Designing a minibinder against a bacterial ribonuclease P protein, one substitution at a time

The target is the protein component of ribonuclease P from an Acidobacteriota bacterium, a partner of the RNA in the enzyme that trims transfer RNA precursors. Every structure, contact and binding result described here comes from computation; nothing was measured in the laboratory.

Target sequence: MKPQKLRNSKQFRRVYDHGKRFHAPYFSIFFLSNEEAVQRIGITVTRKIGSAVVRNRCKRRLREIIKQYFPAVTGDCEWEKIGLDMVINVRSSFIDSSFDELKKSFSKVVDRYYLSVFDEQQKKAVNEECE

The starting design is an 83-residue helical minibinder.

Starting design: NEDDEELDAELKELLEKSVERLGKKLGLSDEEKAEKRKAALENPGVQEAMEKIAEARRKGEFTAFVSYVKAMMEIVEEIVRAQ

Two binder helices do most of the work. Along helix 1, Asp3 and Glu6 form salt bridges with the target's lysines 104 and 108, Leu11 rests against target Leu115, and Leu14 lies against target Phe118 and Asp119. Further along, Lys17 and Arg21 both pair with target Asp119, and Lys25 pairs with target Glu129. On helix 4, Phe62, Phe65, Val66 and Val69 form a greasy face around target Tyr114, while Lys70 pairs with target Glu78. Arg57, on helix 3, pairs with target Asp111. Each variant below is built from the template, meaning the best design so far, and replaces it only if it is predicted to bind better.

The first variant carries two substitutions on helix 4, valine 66 to leucine and glutamate 77 to lysine. Against the target, the pair makes for a worse binder by prediction, so the template stays. Val66 touches target Glu78 and Tyr114; Leu66 keeps Tyr114 and exchanges Glu78 for Trp79. Glu77 has no lasting contact, whereas Lys77 hydrogen-bonds to target Gln122. Nearby, Phe65 and Val69 lose their contact with Tyr114, which may be the cost. Which substitution is responsible cannot be told.

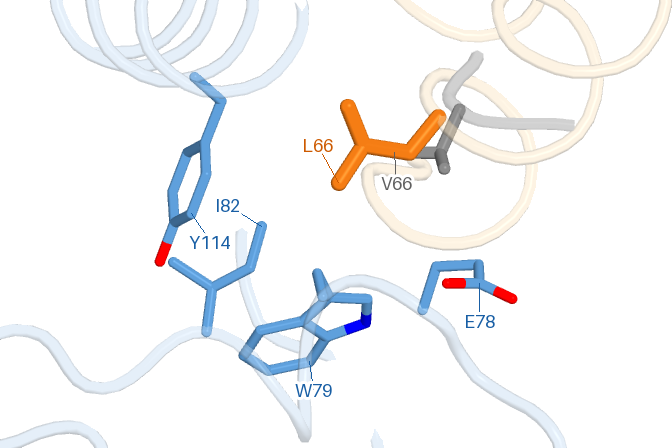
Valine 66 to leucine near target Glu78, Trp79, Ile82 and Tyr114, with the old side chain gray, the new one orange and the target's residues blue. In every panel, a dashed line is a polar contact in that particular model; the text goes by what most predictions agree on, which may be fewer bonds.

Next comes arginine 21 to tyrosine, on helix 1. Placed in the template, it is predicted to shift binding unfavorably, and it is set aside. Arg21 forms a salt bridge with target Asp119 and lies along target Lys123. Tyr21 still reaches Lys123, adds Val126 and hydrogen-bonds to target Asn127, but it has no positive charge to offer Asp119. That missing charge pair probably outweighs the new contacts.

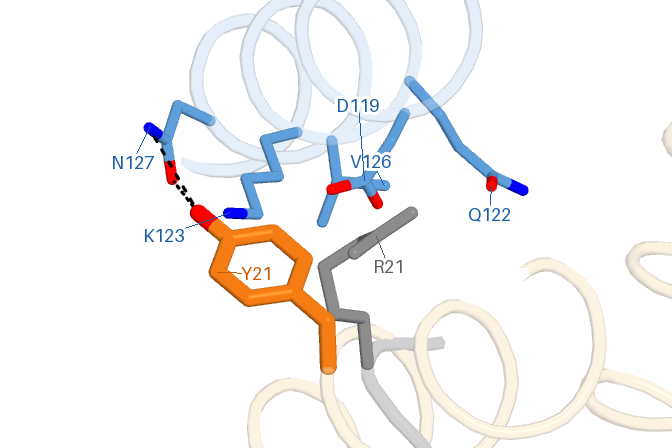
Arginine 21 to tyrosine, shown with target Asp119, Gln122, Lys123, Val126 and Asn127.

Another variant combines glutamate 10 to serine with arginine 21 to asparagine, both on helix 1. Its predicted grip on the target is much looser than before, and the template is unchanged. Residue 10 has only a marginal contact with target Arg112 and Leu115, before and after. Asn21 is short and uncharged, and keeps just a faint contact with Asp119 and Lys123 where arginine had a salt bridge. The loss at position 21 is a likely contributor, though the two substitutions were not separated.

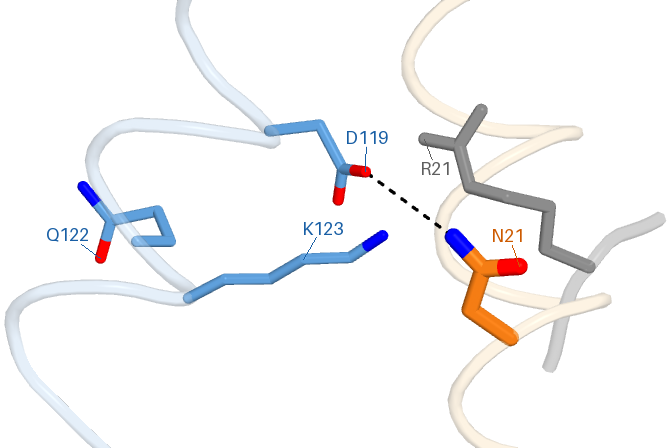
Arginine 21 to asparagine, shown with target Asp119, Gln122 and Lys123.

Now lysine 17 to arginine, on helix 1, is joined with valine 66 to leucine, on helix 4. Against the target, this pair makes for a better binder by prediction, and it becomes the new template. Arg17 keeps the salt bridge that Lys17 makes with target Asp119 and also lies against that residue. Leu66 gives up Glu78 but touches target Trp79, Tyr114 and Phe118. Arg21, itself unaltered, gains a hydrogen bond to target Gln122 and contact with Val126. A larger greasy side chain at 66 may help, but the same leucine was in the losing first variant, so the credit belongs to the pair.

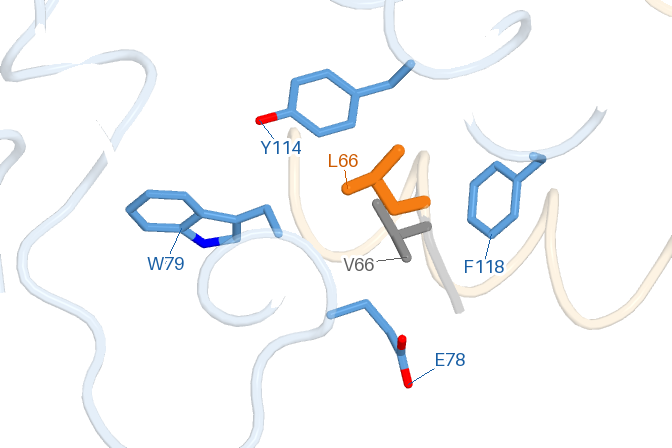
Valine 66 to leucine, shown with target Glu78, Trp79, Tyr114 and Phe118.

At the newly changed position, the next substitution is arginine 17 to tyrosine. Placed in the template, it is predicted to shift binding strongly in the wrong direction, and it is not kept. Arg17 pairs with target Asp119. The variant's modelled pose is too uncertain for its contacts to be read, but tyrosine cannot supply the positive charge that both lysine and arginine bring here, which is a plausible reason for the drop.

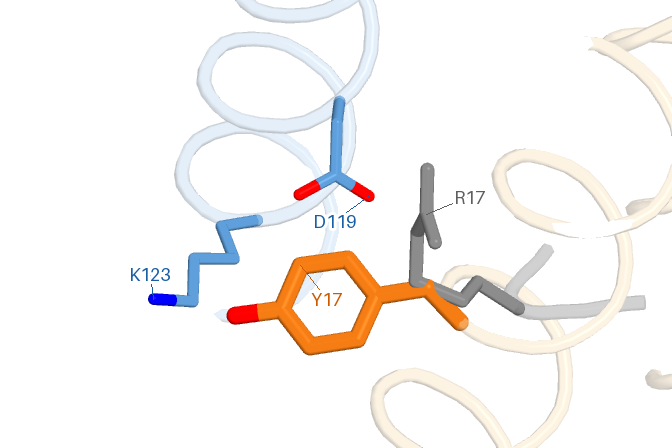
Arginine 17 to tyrosine, shown with target Asp119 and Lys123.

Glycine 60 to asparagine changes the loop just ahead of helix 4. The variant's predicted grip on the target is about as firm as before, so the template stays. Gly60 has no lasting contact with the target; the side chain of Asn60 hydrogen-bonds to the backbone of target Gln68. Elsewhere, contacts are traded: Leu14 gains target Leu115 while Phe65 loses it, and Asp3 loses its salt bridge with Lys108. The new hydrogen bond may simply be offset by these losses.

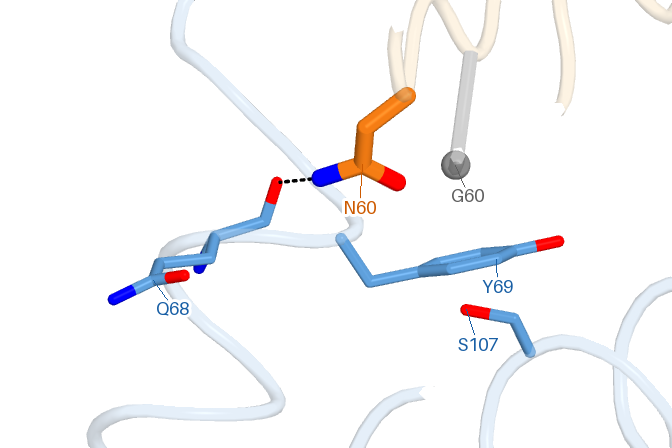
Glycine 60 to asparagine, shown with target Gln68, Tyr69 and Ser107.

Arginine 21 to methionine returns to helix 1. Against the target, it makes for a much worse binder by prediction, and the template holds. In the current template Arg21 pairs with target Asp119, hydrogen-bonds to Gln122 and lies against Lys123 and Val126. Met21 still touches Gln122 and Lys123, but both polar bonds are gone. Methionine has length without charge, which suggests that length alone is not enough here.

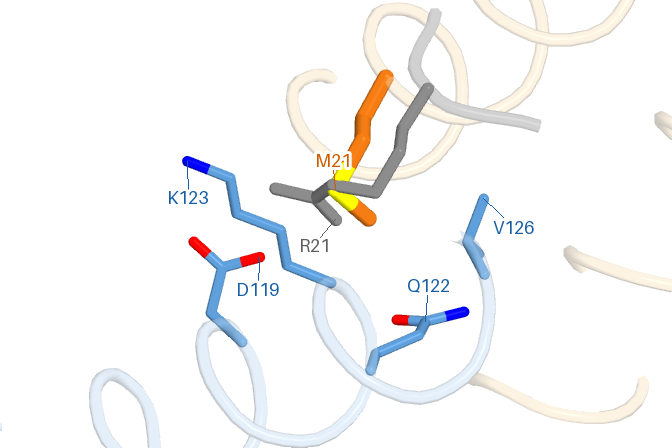
Arginine 21 to methionine, shown with target Asp119, Gln122, Lys123 and Val126.

On helix 4, the substitution is phenylalanine 65 to tyrosine. Placed in the template, it is predicted to shift binding unfavorably, and it is dropped. Phe65 rests against target Asp111 and Leu115. Tyr65 hydrogen-bonds to Asp111 but no longer touches Leu115. The added hydroxyl makes the ring more polar, perhaps a poor trade beside a leucine. Asp3 also loses its salt bridge with target Lys108.

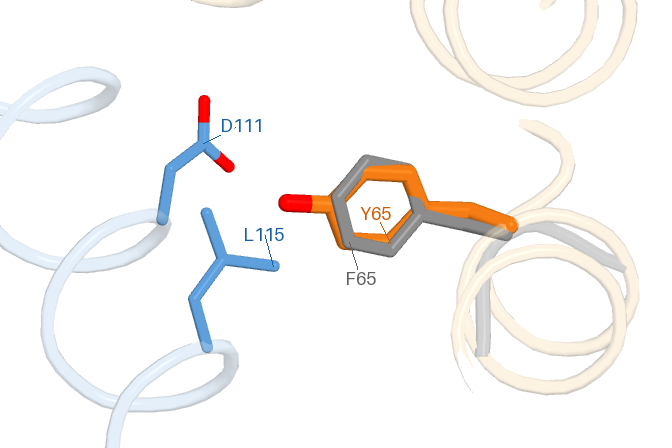
Phenylalanine 65 to tyrosine, with the old binder laid onto the new pose, beside target Asp111 and Leu115.

Phenylalanine 62 to arginine is a drastic change on the same helix. The variant's predicted grip is neither clearly tighter nor clearly looser, and the template is retained. Phe62 nestles among target Tyr69, Phe70, Trp79, Val110 and Tyr114, while Arg62 keeps only Tyr69. So large a loss of greasy contact would be expected to hurt, and the listed contacts do not explain why it doesn't.

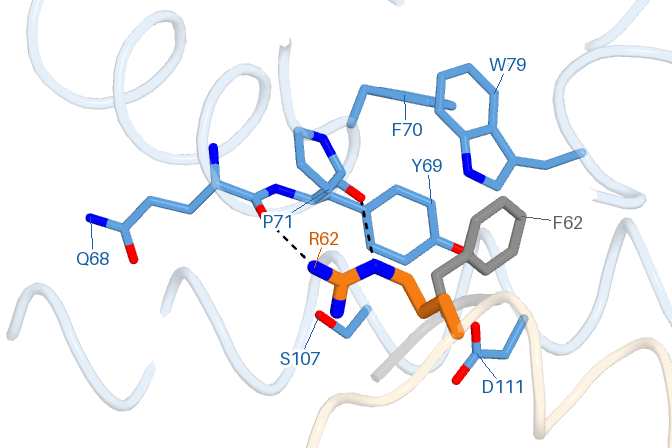
Phenylalanine 62 to arginine, shown with target Gln68, Tyr69, Phe70, Pro71, Trp79, Ser107 and Asp111.

Two leucines on helix 1 change together in the next variant, leucine 11 to serine and leucine 14 to arginine. Against the target, they make for a much worse binder by prediction, so the template remains. Leu11 rests against target Leu115 and Leu14 against target Asp119. The new pose is not reliable enough to show what replaces them. Both substitutions swap a greasy side chain for a polar one, which probably weakens this face, but their separate shares are unknown.

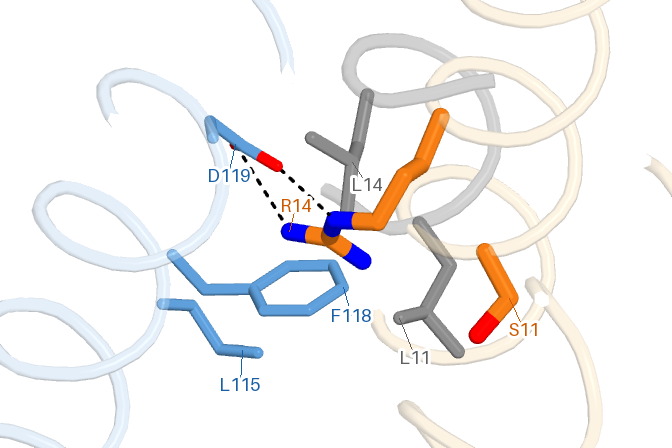
Leucine 14 to arginine and leucine 11 to serine, shown with target Leu115, Phe118 and Asp119.

A further pair is leucine 14 to aspartate, on helix 1, and arginine 57 to glutamine, on helix 3. Placed in the template, it is predicted to shift binding sharply for the worse, and it is rejected. Leu14 lies against target Asp119, and Arg57 forms a salt bridge with target Asp111. Again the modelled pose is too doubtful to read. One change sets a negative charge near Asp119 and the other removes a positive charge near Asp111; either or both could do the damage.

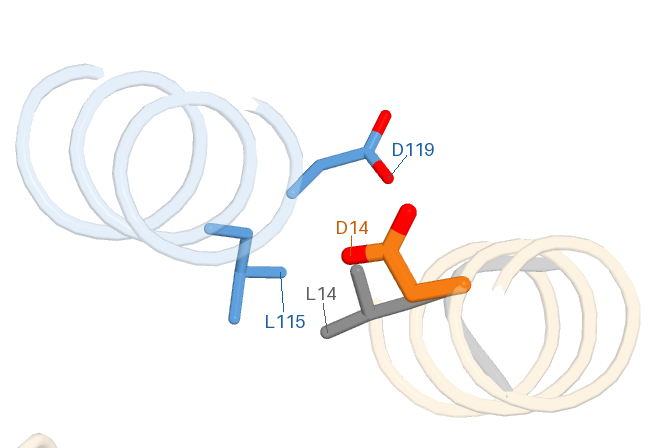
Leucine 14 to aspartate, with the variant laid onto the earlier design's pose, beside target Leu115 and Asp119.

Arginine 21 to glutamine tests a polar but neutral side chain. The variant's predicted grip on the target is far looser than before, and the template is kept. Of Arg21's contacts, Gln21 retains only target Lys123, losing the salt bridge with Asp119, the hydrogen bond to Gln122 and the contact with Val126. Polarity without positive charge seems insufficient.

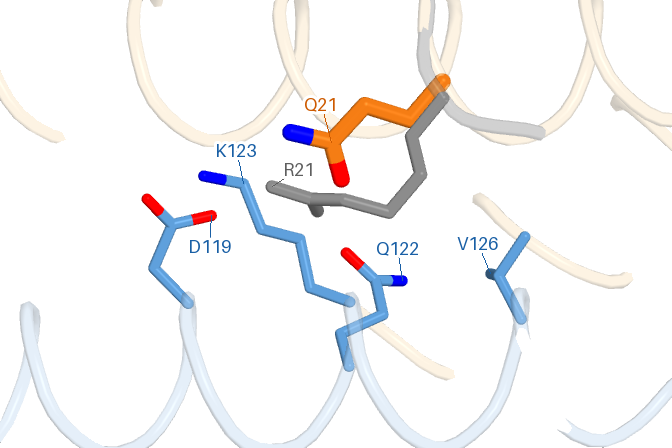
Arginine 21 to glutamine, shown with target Asp119, Gln122, Lys123 and Val126.

Back on helix 4, phenylalanine 65 becomes lysine. Against the target, phenylalanine 65 to lysine makes for an essentially unchanged binder by prediction, and the template stays. Lys65 loses target Leu115 but forms a salt bridge with Asp111, while Arg57 loses its contact with that same aspartate. The new charge pair may make up for the lost greasy contact, something tyrosine's neutral hydroxyl did not manage.

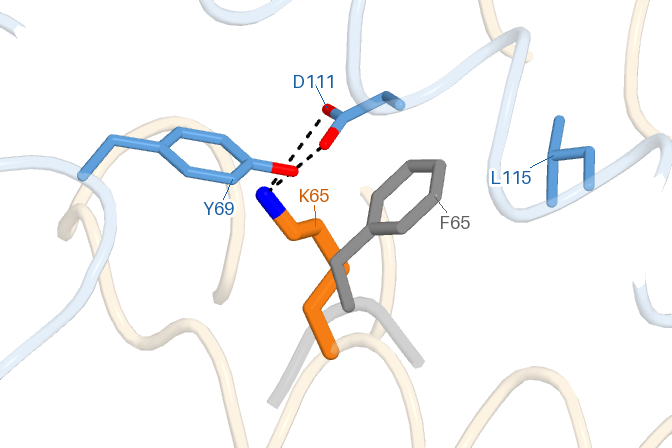
Phenylalanine 65 to lysine, shown with target Tyr69, Asp111 and Leu115.

Leucine 7 to histidine lies near the start of helix 1. Placed in the template, it is predicted to shift binding unfavorably, and it goes no further. Leu7 only grazes target Leu115, and His7 has no dependable contact at all. Histidine is more polar and suits a leucine neighbor less well, though so slight a contact explains the result only in part.

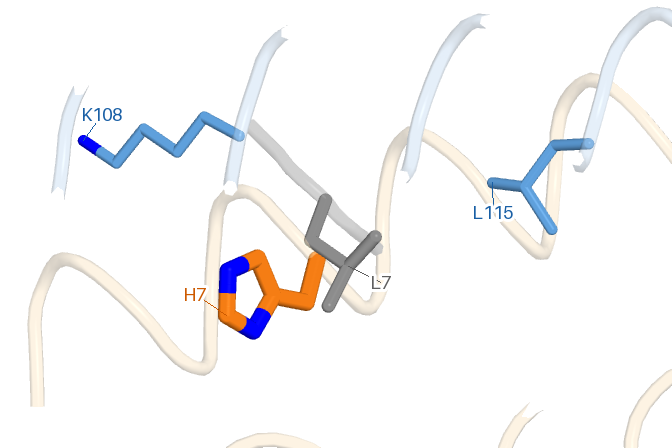
Leucine 7 to histidine, shown with target Lys108 and Leu115.

Lysine 25 to tryptophan sits near the far end of helix 1. The variant's predicted grip is no tighter or looser than before, so the template stands. Lys25 pairs with target Glu129 and touches Val126. Trp25 gives up the salt bridge but covers Val126, Glu129 and Cys130. Its broad aromatic surface may compensate for the lost charge.

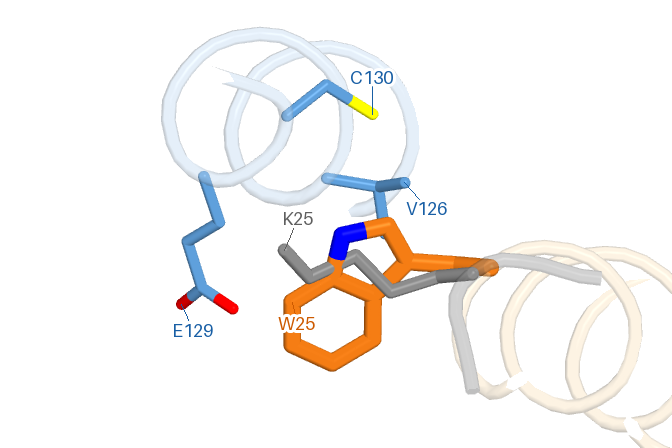
Lysine 25 to tryptophan, shown with target Val126, Glu129 and Cys130.

The loop ahead of helix 4 changes again, with glycine 60 to phenylalanine. Against the target, it makes for a much better binder by prediction, and it becomes the template. Where Gly60 touches nothing lastingly, Phe60 settles among target Ile65, Gln68, Tyr69, Lys103 and Ser107. Glu10 also gains a salt bridge with target Arg112, while Asp3 loses one with Lys104. The likely reason is the large aromatic surface, which neither glycine nor asparagine has.

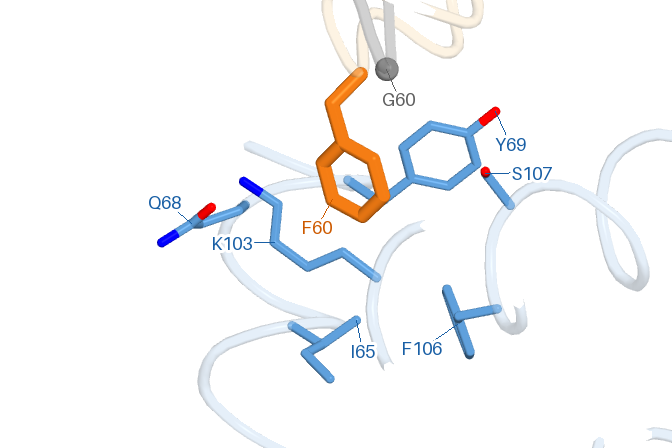
Glycine 60 to phenylalanine, shown with target Ile65, Gln68, Tyr69, Lys103, Phe106 and Ser107.

Arginine 21 to lysine keeps the positive charge. Placed in the template, it is nonetheless predicted to shift binding unfavorably, and it is passed over. Lys21 holds the salt bridge with target Asp119 and hydrogen-bonds to that residue's backbone, but it loses Gln122, Lys123 and Val126. Charge appears necessary but not sufficient; arginine's larger side chain reaches more neighbors.

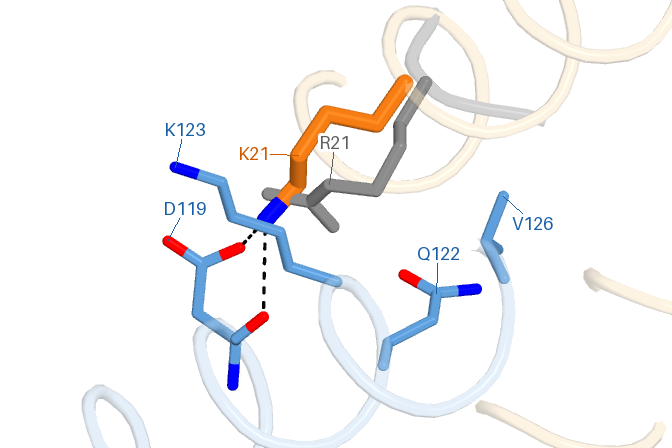
Arginine 21 to lysine, shown with target Asp119, Gln122, Lys123 and Val126.

Last is leucine 11 to arginine, on helix 1. The variant's predicted grip on the target is looser than before, and the template stays. Leu11 rests against target Leu115; Arg11 makes no stable contact. A charged side chain is probably a poor match for that greasy neighbor.

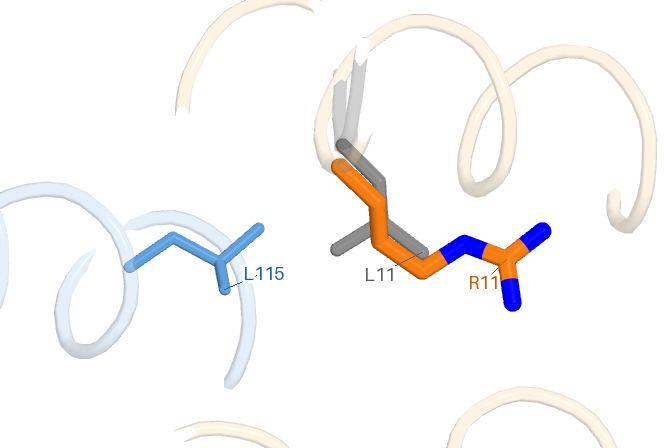
Leucine 11 to arginine, shown with target Leu115.

The best design overall is therefore the one carrying arginine 17, leucine 66 and phenylalanine 60, predicted to bind far better than the start.

Final design: NEDDEELDAELKELLERSVERLGKKLGLSDEEKAEKRKAALENPGVQEAMEKIAEARRKFEFTAFLSYVKAMMEIVEEIVRAQ

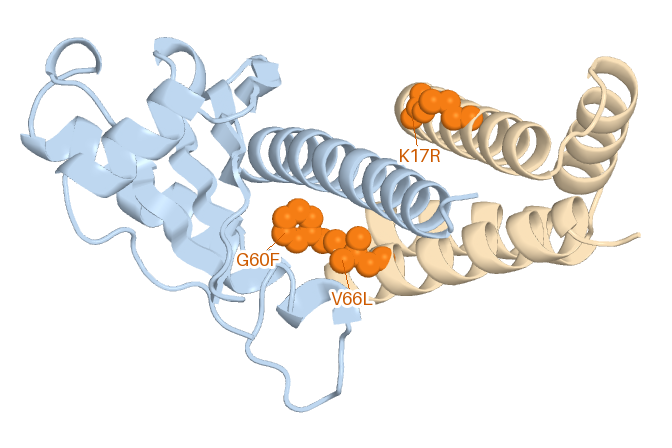
The whole final complex, target pale blue and binder pale orange, with the side chains that differ from the start as orange spheres.

What does this target want from a binder? The predictions favor positive charge facing target Asp119. Position 21 is the most demanding: arginine outranks tyrosine, methionine, glutamine and lysine, and also asparagine, though that one was tested alongside a second change. Position 17 accepts lysine or arginine but not tyrosine. Position 60 favors a large aromatic side chain that can cover the target around Tyr69; asparagine there gains nothing. Position 11 favors a greasy side chain against target Leu115, and leucine also looks the safer choice at 7 and 14, although 14 was only ever changed in company.

Other positions are more forgiving. Position 65 takes phenylalanine or lysine but not tyrosine, position 25 takes lysine or tryptophan, and position 62 tolerates arginine for reasons the contacts leave open. Leucine 66 belongs to the best design, but its own effect is unproven, as is the need for arginine 57. The predictions advise against giving up the charge that meets Asp119, and against putting polar or charged side chains beside Leu115 unless, like lysine 65, they find a partner of opposite charge.